The nanobody covered a helix and a neighbouring strand of its target, an HTH cro/C1-type domain-containing protein from Lentilactobacillus diolivorans. Its CDR2 lay along the strand and reached across to the helix, where charged and nonpolar side chains sat close together. All structures and binding effects here were computed, and would need experiments to confirm them.

Target sequence: MDITMSETTDMINELSREDPQFAKGIQHYRQQYRCADAIEKLRKRAKLTQTQLGDLVGAPQSAVARWERGDANITMKTLEKIAEATHTQLDIKFVKDNE

Starting nanobody: DVQLVESGGGLVQAGGSLGLSCAASGTFFDDGELGWYRQAPGKQREMVATSLNIFFNAYADSAKGRFTISRDNAKNTVYLQMNSLKPEDTAVYYCNYVVEPVPGVVYDYWGQGTQVTVSS

The two are predicted to dock like this:
């Protein structure tokens, strides 16, 4: 059965409403990967390969790949270099914990 | 499916401010990307500001220090506050929502746009 994105979104939202443990798990997963997610989105918007981004920020492709998987710590200094390389101004928000 | 409706456009004098909003018929994911794009006549559509996810925003250099994106997932709404407007900001402004709920399946939604005109 093919499920559209709208149907998938509705299922996740419904499960989150019905099961607080499921909702908490989804929230933790998303928080863990949000920096990695942002780096990948910035790189792709700039139409850069991981090697090209690495060249611009002084890092090997393997480091960029780990950043985009969430497998490695990244410094604020490196995030600033990524923003410069992608011709954007990056703003980081801290969301209040509602638990 | 998700429908996006922009509002808040209009005519404003240079140096003025406008607040744009975009209401959605569905819920935004925290990792969903919400963006404001603009297109002036005869030009390519360009990014102005994007909420990459709930923790990270990115701005085009042309918007630096003047525009602020914010999102309110509880209200299914994304905003663009535009200050110190210039005639070159004149364009149709579009709301965009991009989400990949399953790896490899990308959904890309656009509003119909709202006109912003900045007079000199």
């Amino acid at each position: 059965m093919d499920i559209t994105m709208s149907e998938t979104t509705d299922m996740i939202n419904e499960l989150s409403r019905e099961d607080p443990q499921f909702a908490k798990g989804i929230q933790h997963y998303r928080q863990q990967y949000r920096c990695a997610d942002a780096i990948e989105k910035l790189r792709k918007r700039a139409k850069l390969t991981q090697t090209q981004l690495g060249d611009l920020v002084g890092a090997p492709q393997s480091a960029v790949a780990r950043w985009e998987r969430g497998d490695a710590n990244i410094t604020m200094k490196t995030l600033e270099k990524i923003a410069e390389a992608t011709h954007t101004q990056l703003d980081i928000k801290f969301v209040k914990d509602n638990e | 499916d998700v429908q996006l409706v922009e509002s808040g456009g209009g005519l404003v004098q240079a140096g003025g401010s406008l607040g744009l909003s975009c209401a959605a018929s569905g819920t935004f994911f925290d990792d969903g990307e919400l963006g404001w794009y603009r297109q002036a006549p005869g030009k390519q559509r360009e990014m102005v500001a994007t909420s990459l996810n709930i923790f990270f925003n990115a701005y085009a250099d042309s918007a630096k220090g003047r525009f602020t994106i914010s999102r309110d997932n509880a209200k299914n709404t994304v905003y663009l506050q535009m200050n110190s407007l210039k005639p070159e900001d004149t364009a149709v402004y579009y709301c965009n929502y991009v989400v990949e709920p399953v790896p490899g399946v990308v959904y890309d939604y656009w509003g119909q746009g709202t006109q912003v005109t900045v007079s000199s």

Each trial made substitutions in the incumbent, the best design so far, and was compared with it. Residues belong to the nanobody unless marked as the target's.

## Trial 1

Glu33→Ile was paired with Tyr107→Asn. In CDR1, Glu33 had touched target Lys41 and formed a salt bridge with target Arg45, while Tyr107 in CDR3 had no steady partner. Predicted binding was greatly reduced, and the starting design stayed. The variant could not be placed reliably, possibly because the salt bridge was gone.

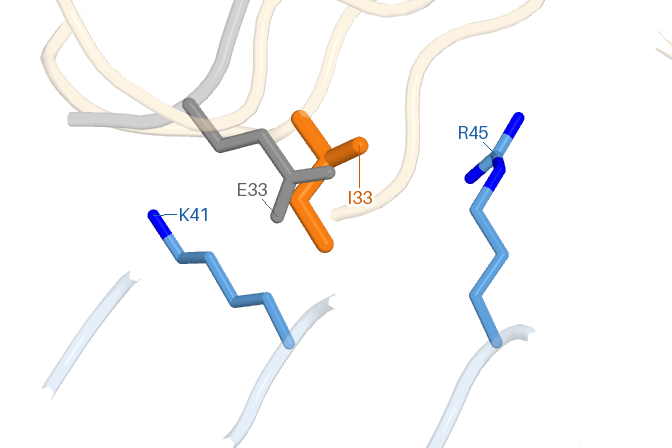
Glu33→Ile beside target Lys41 and Arg45, with the old side chain gray, the new one orange and target residues blue. Each close-up shows one of several predicted models, with close polar atoms joined by dashes; the description keeps to bonds found in a majority of the models.

## Trial 2

CDR2 received Ile54→Tyr, Phe55→Ala, Asn57→Trp and Tyr59→Thr. Ile54 had touched target Arg34, and Phe55 target Gln31, Arg34 and Val95. The backbones of residues 55, 57 and 59 had hydrogen-bonded to those of target Lys93, Asp91 and Gln89, respectively.

Computed binding went up, making this the incumbent. The backbone bonds survived, Tyr54 reached target Val95, and Trp57 rested on target Lys93. Framework residues Tyr37 and Asp61 gained hydrogen bonds to target Arg45 and His87. Covering the lysine's hydrocarbon stem may have helped, although no substitution was tested alone.

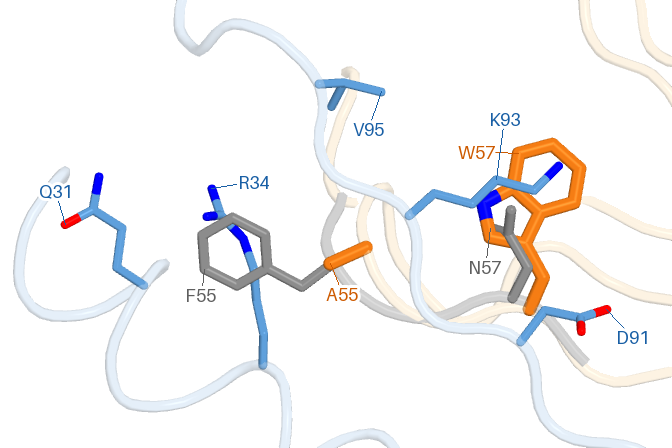
Phe55→Ala and Asn57→Trp near target Arg34, Asp91 and Lys93.

## Trial 3

Asp31→Gln came with Ala55→Ile. In the incumbent, Asp31 of CDR1 formed a salt bridge with target Arg34, and Ala55 made only its backbone bond. The pair was predicted to be harmful and was dropped. Ile55 leaned on target Arg34, Tyr54 lost that contact, and Gln31 merely grazed target Lys41. Lost charge pairing or crowding around the arginine could explain it.

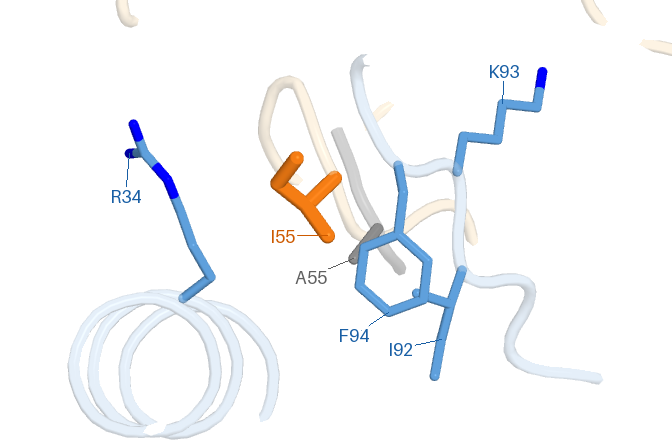
Ala55→Ile among target Arg34, Ile92 and Lys93.

## Trial 4

Ala55→Val enlarged the same backbone-bonded residue, while Asn96→Trp replaced a CDR3 residue without a steady contact. Predicted binding was essentially unchanged, so the incumbent stayed. In a shifted pose, Val55 met target Arg34 and Trp96 met target Arg45, which lost its bond to Tyr37. Gains and losses may have cancelled.

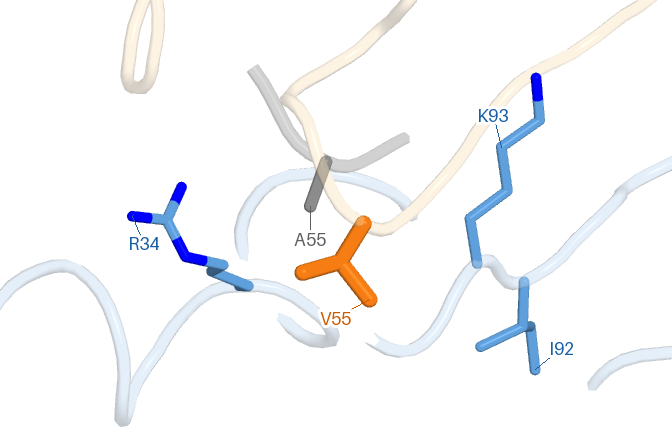
Ala55→Val with target Arg34, Ile92 and Lys93.

## Trial 5

This trial combined Phe28→Met, Tyr54→Asn, Phe56→Leu and Pro103→Val. Phe56 had sat between helix and strand, against target Arg34, Cys35, Ala38, Leu90 and Ile92. Tyr54 had touched target Arg34 and Val95, Pro103 target Tyr29, and Phe28, faintly, target Met5.

Computed binding went down sharply, and the variant was discarded with no dependable pose. Leucine may have underfilled the phenylalanine's site, but the other substitutions could also be responsible.

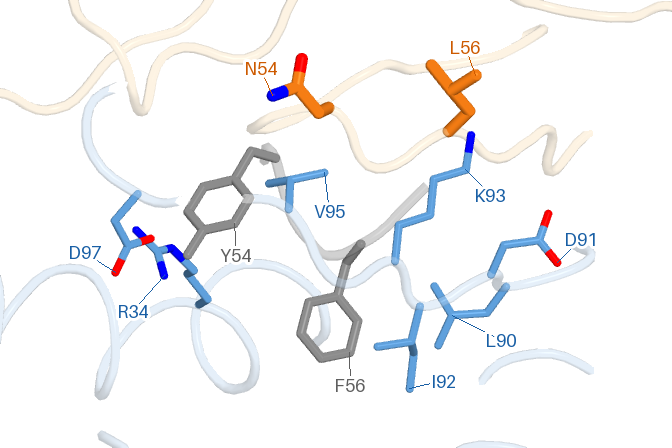
Phe56→Leu and Tyr54→Asn, overlaid on the earlier pose, near target Arg34, Leu90, Ile92 and Val95.

## Trial 6

Tyr54→Glu accompanied Tyr107→Trp. Tyr54 had lain on target Arg34 and Val95. Tyr107 had by now settled against target Ile3, Thr4, Met5 and Thr8, hydrogen-bonding to all but the methionine. The pair was predicted to be harmless, though it was not adopted. Glu54 formed a salt bridge with target Arg34, and Trp107 covered target Met5, Thr8 and Thr9, plausibly making up for the tyrosines' contacts.

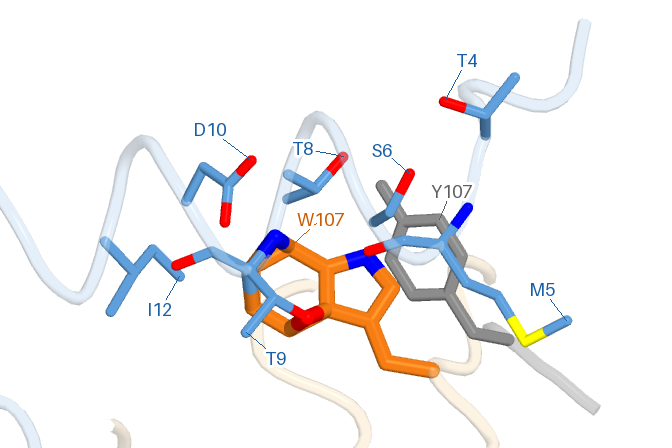
Tyr107→Trp beside target Met5, Thr8 and Thr9.

## Trial 7

Leu52→Pro and Ala55→Val joined the reversions Trp57→Asn and Thr59→Tyr. Leu52 had nestled against target Ala38, Lys41 and Leu42, with its backbone bonded to the lysine, and the others had paired with the target strand. By the model, this variant was far less likely to bind, and it was set aside. No convincing pose emerged. Proline restricts the backbone and may have distorted CDR2.

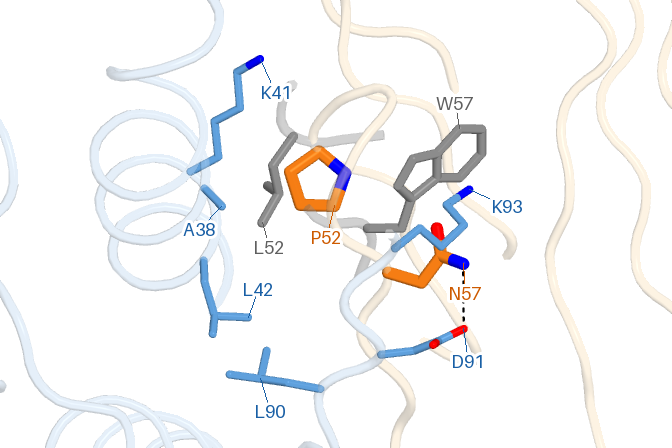
Leu52→Pro and Trp57→Asn near target Ala38, Lys41, Leu42 and Lys93.

## Trial 8

The substitutions were Phe29→Ile, Tyr54→Asn, Pro103→Leu and Tyr109→Thr. Phe29 had contacted target Thr9, Tyr54 target Arg34 and Val95, Pro103 target Tyr29, and Tyr109 target Met5. Predicted binding was severely reduced, leaving the incumbent in place. Removing several aromatic rings may have cost too much contact surface, but the pose was too uncertain to tell.

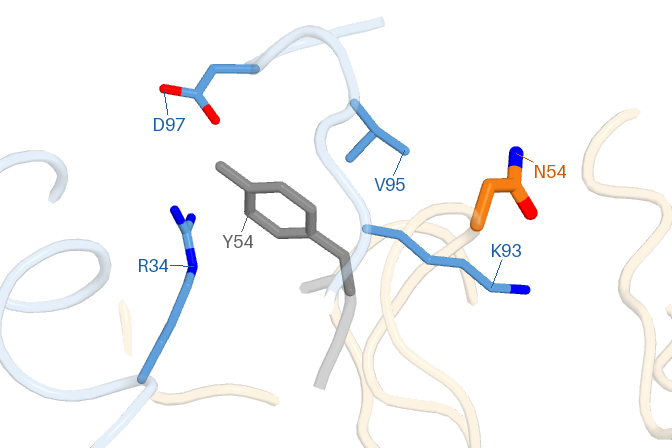
Tyr54→Asn, overlaid on the earlier pose, near target Arg34 and Val95.

## Trial 9

Tyr54→Ile and Ala55→Gly shrank the side chain on target Arg34 and Val95 and removed the methyl from the residue bonded to target Lys93. Computed binding held about level, and the incumbent remained. Ile54 kept both partners and Gly55 kept the backbone bond, suggesting that neither ring nor methyl was essential.

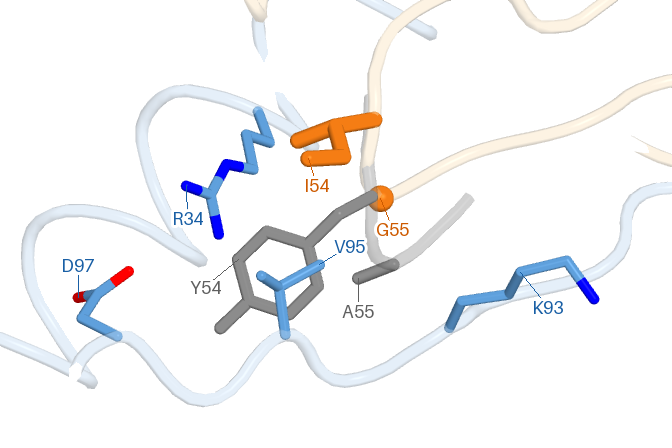
Tyr54→Ile and Ala55→Gly with target Arg34, Lys93 and Val95.

## Trial 10

Phe29→Ser was combined with Ala55→Gly, Trp57→Asn and Thr59→Tyr. Phe29 had touched target Thr9, and the rest had lined the target strand, with Trp57 on target Lys93. The set was predicted to be very harmful and was rejected. As in trial 7, which shared the reversions at 57 and 59, no reliable pose was found. That cast suspicion on them without isolating either.

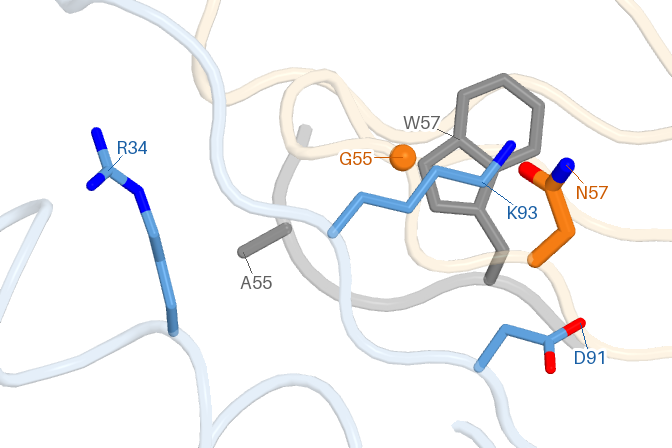
Trp57→Asn and Ala55→Gly, overlaid on the earlier pose, near target Arg34, Asp91 and Lys93.

## Trial 11

Phe28→Ile, Phe29→Gly, Leu52→Gly and Tyr107→Asp spanned all three CDRs. Leu52 had rested on the target helix, while the aromatics had met the target's N-terminal stretch, Phe28 only lightly. Computed binding went far down, and nothing was kept. The pose was uncertain, but glycines both remove nonpolar surface and loosen loops, which probably contributed.

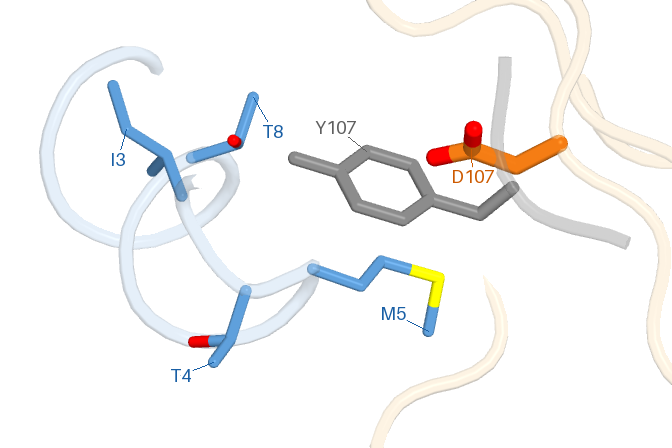
Tyr107→Asp, overlaid on the earlier pose, near target Ile3, Thr4, Met5 and Thr8.

## Trial 12

Phe56→His altered the ring between the target's helix and strand, and Val102→Ala trimmed a CDR3 contact with target Ile12. The model made this variant much less likely to bind, so the incumbent stood. It had no trustworthy pose. Histidine is smaller and more polar than phenylalanine, and probably suited the largely nonpolar site poorly, though losing the valine may also have mattered.

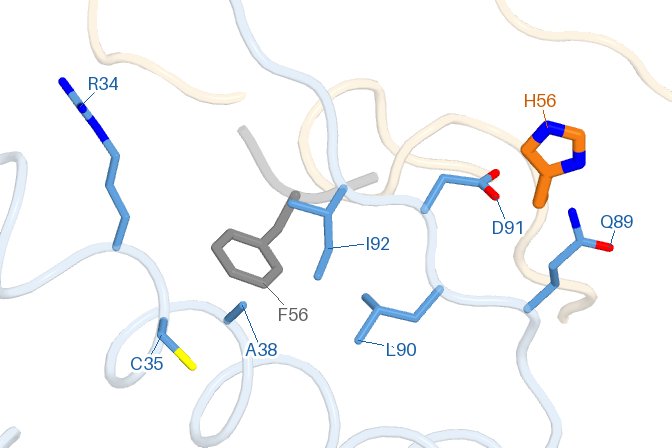
Phe56→His, overlaid on the earlier pose, among target Cys35, Ala38, Leu90 and Ile92.

## Trial 13

Asp30→Val and Asp31→Leu replaced adjacent CDR1 acids. Asp30 had no steady partner, whereas Asp31 had paired with target Arg34. Predicted binding was much reduced, and both aspartates stayed. Leu31 touched target Arg30 and made a backbone bond to target Lys41, Val30 only brushed target Arg30, and Tyr107 lost hydrogen bonds to target Thr4 and Thr8. Together with trial 3, this suggested that the charge at 31 mattered.

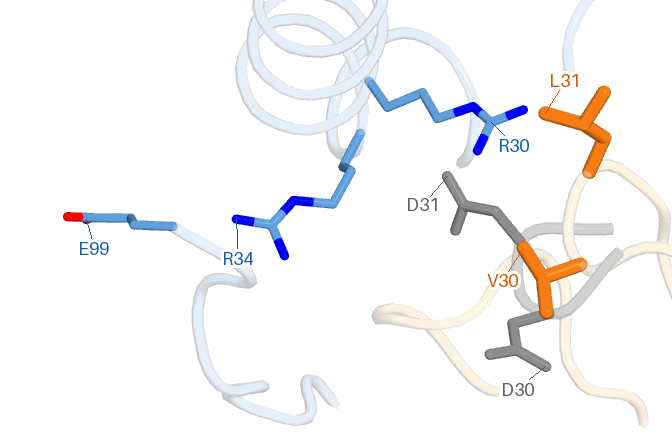
Asp31→Leu and Asp30→Val near target Arg30 and Arg34.

## Trial 14

Tyr54→Ile returned, now with Trp57→Leu. The tyrosine had covered target Arg34 and Val95, and the tryptophan target Lys93. Predicted binding was improved, and this became the incumbent. Both new residues kept those contacts as the pose shifted, and Lys64 regained target Gln89. Since Ile54 had appeared in a neutral trial, Leu57 was the likelier contributor, but the contacts did not clearly explain the gain.

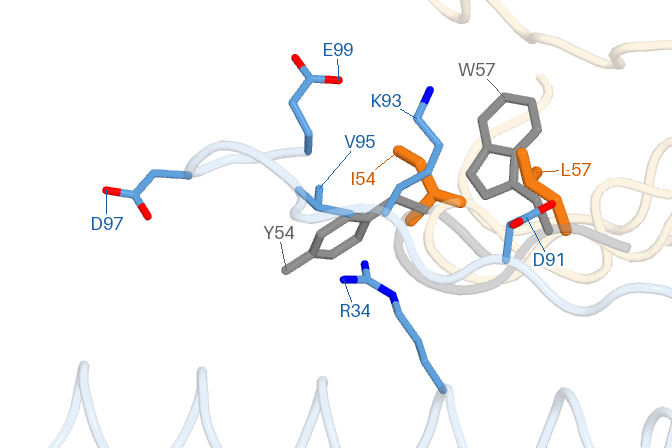
Tyr54→Ile and Trp57→Leu with target Arg34, Asp91, Lys93 and Val95.

## Trial 15

Glu33→Met and Leu52→Val both faced the target helix. Glu33 had bridged to target Arg45, and Leu52 had touched target Ala38, Lys41 and Leu42. Computed binding went down steeply, and neither was retained. No credible pose remained. As in trial 1, the acid at 33 was gone, and valine may also have lacked leucine's reach.

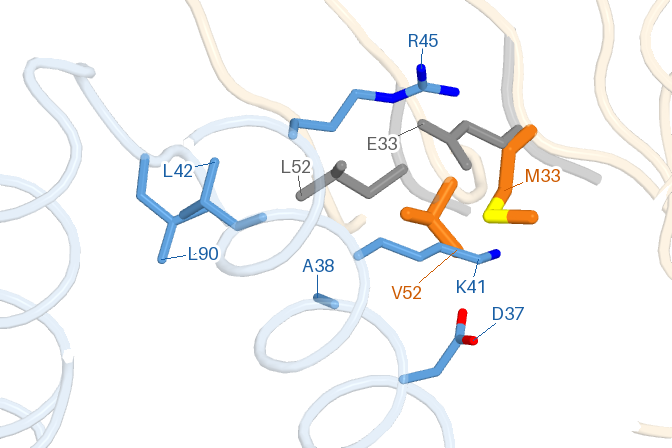
Leu52→Val and Glu33→Met, overlaid on the earlier pose, near target Ala38, Lys41, Leu42 and Arg45.

## Trial 16

Leu52→Phe enlarged that same helix contact, while Leu57→Ile reshaped the side chain on target Lys93. Together they were predicted to be strongly harmful and were dropped. Phe52 kept leucine's neighbours and added target Arg45, and Ile57 held its contacts. However, the backbone bond from 52 to target Lys41 disappeared, and Phe56 lost target Leu90. The bigger ring may have disturbed the fit nearby.

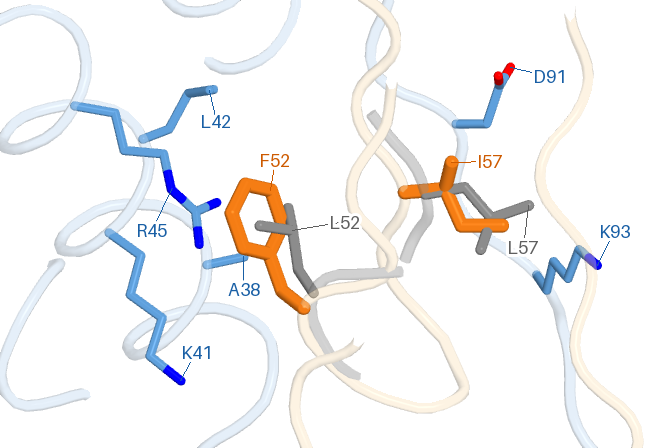
Leu52→Phe and Leu57→Ile near target Lys41, Arg45 and Lys93, with the old binder overlaid on the new pose.

## Trial 17

Glu33→Asp shortened the acid paired with target Arg45, and Val98→Arg replaced a CDR3 residue that scarcely reached that arginine. By the model, the variant was more likely to bind, and it became the incumbent.

Asp33 kept the salt bridge and lay against target Lys41 and Arg45. Arg98 and Thr50 also contacted target Arg45, and Asp31 regained a backbone bond to target Lys41. Closer packing may have outweighed the like charges now adjacent, Arg98 with target Arg45 and Glu100 with target Glu40. Neither substitution could be credited separately.

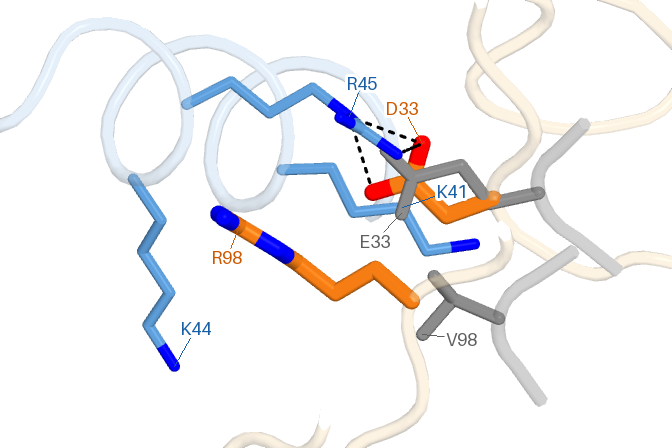
Glu33→Asp and Val98→Arg beside target Lys41, Lys44 and Arg45.

## Trial 18

Phe56→Ile was tried with Glu100→Ile. Phe56 had spanned the target's helix and strand, and Glu100 in CDR3 had formed a salt bridge with target Lys44 while lying near target Glu40. Predicted binding was heavily reduced, and the incumbent held. The pose shifted, with Ile56 touching only target Ile92, and Ile100 meeting target Tyr33 and Arg30. An underfilled site and the missing salt bridge were both plausible causes.

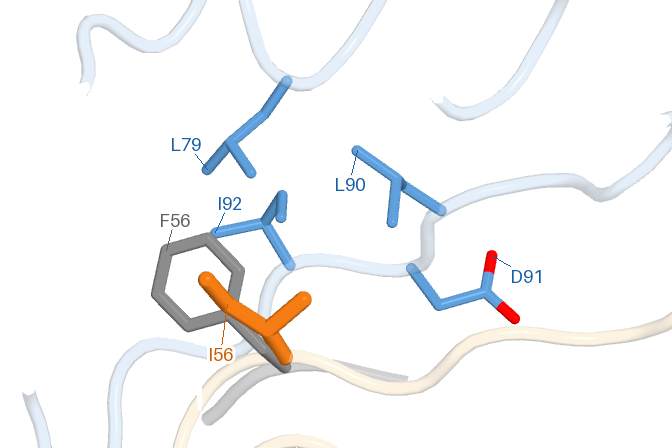
Phe56→Ile near target Leu90 and Ile92, with the old binder overlaid on the new pose.

## The resulting design

The best design came from trial 17, with predicted binding greatly improved over the start. It carried Glu33→Asp, Phe55→Ala, Asn57→Leu, Tyr59→Thr and Val98→Arg.

Final nanobody: DVQLVESGGGLVQAGGSLGLSCAASGTFFDDGDLGWYRQAPGKQREMVATSLNIAFLATADSAKGRFTISRDNAKNTVYLQMNSLKPEDTAVYYCNYRVEPVPGVVYDYWGQGTQVTVSS

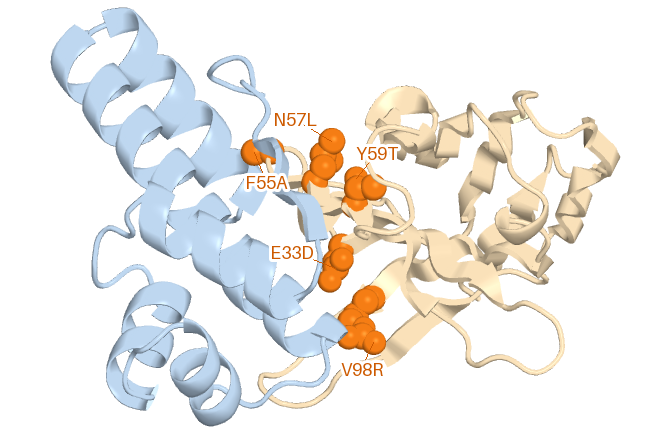
The final complex, with the target pale blue, the nanobody pale orange and side chains that differ from the start as orange spheres.

The predictions favored a CDR2 whose backbone paired with the target strand at positions 55, 57 and 59, with Phe56 wedged between strand and helix and Leu52 on the helix. Every variant replacing either of those two fared far worse, though always alongside other substitutions. The preferred strand had a small residue at 55, leucine at 57 and threonine at 59, while 54 accepted isoleucine, tyrosine or glutamate.

Around that core, the model favored acids at 31 and 33 facing target Arg34 and Arg45, with Asp33 and Arg98 the best combination tried. It also appeared to favor Glu100 near target Lys44 and an aromatic at 107 against the target's N-terminal stretch. The changes to avoid, by these predictions, were neutralizing those acids, resizing Leu52, making Phe56 smaller or more polar, and stripping several aromatic contacts at once.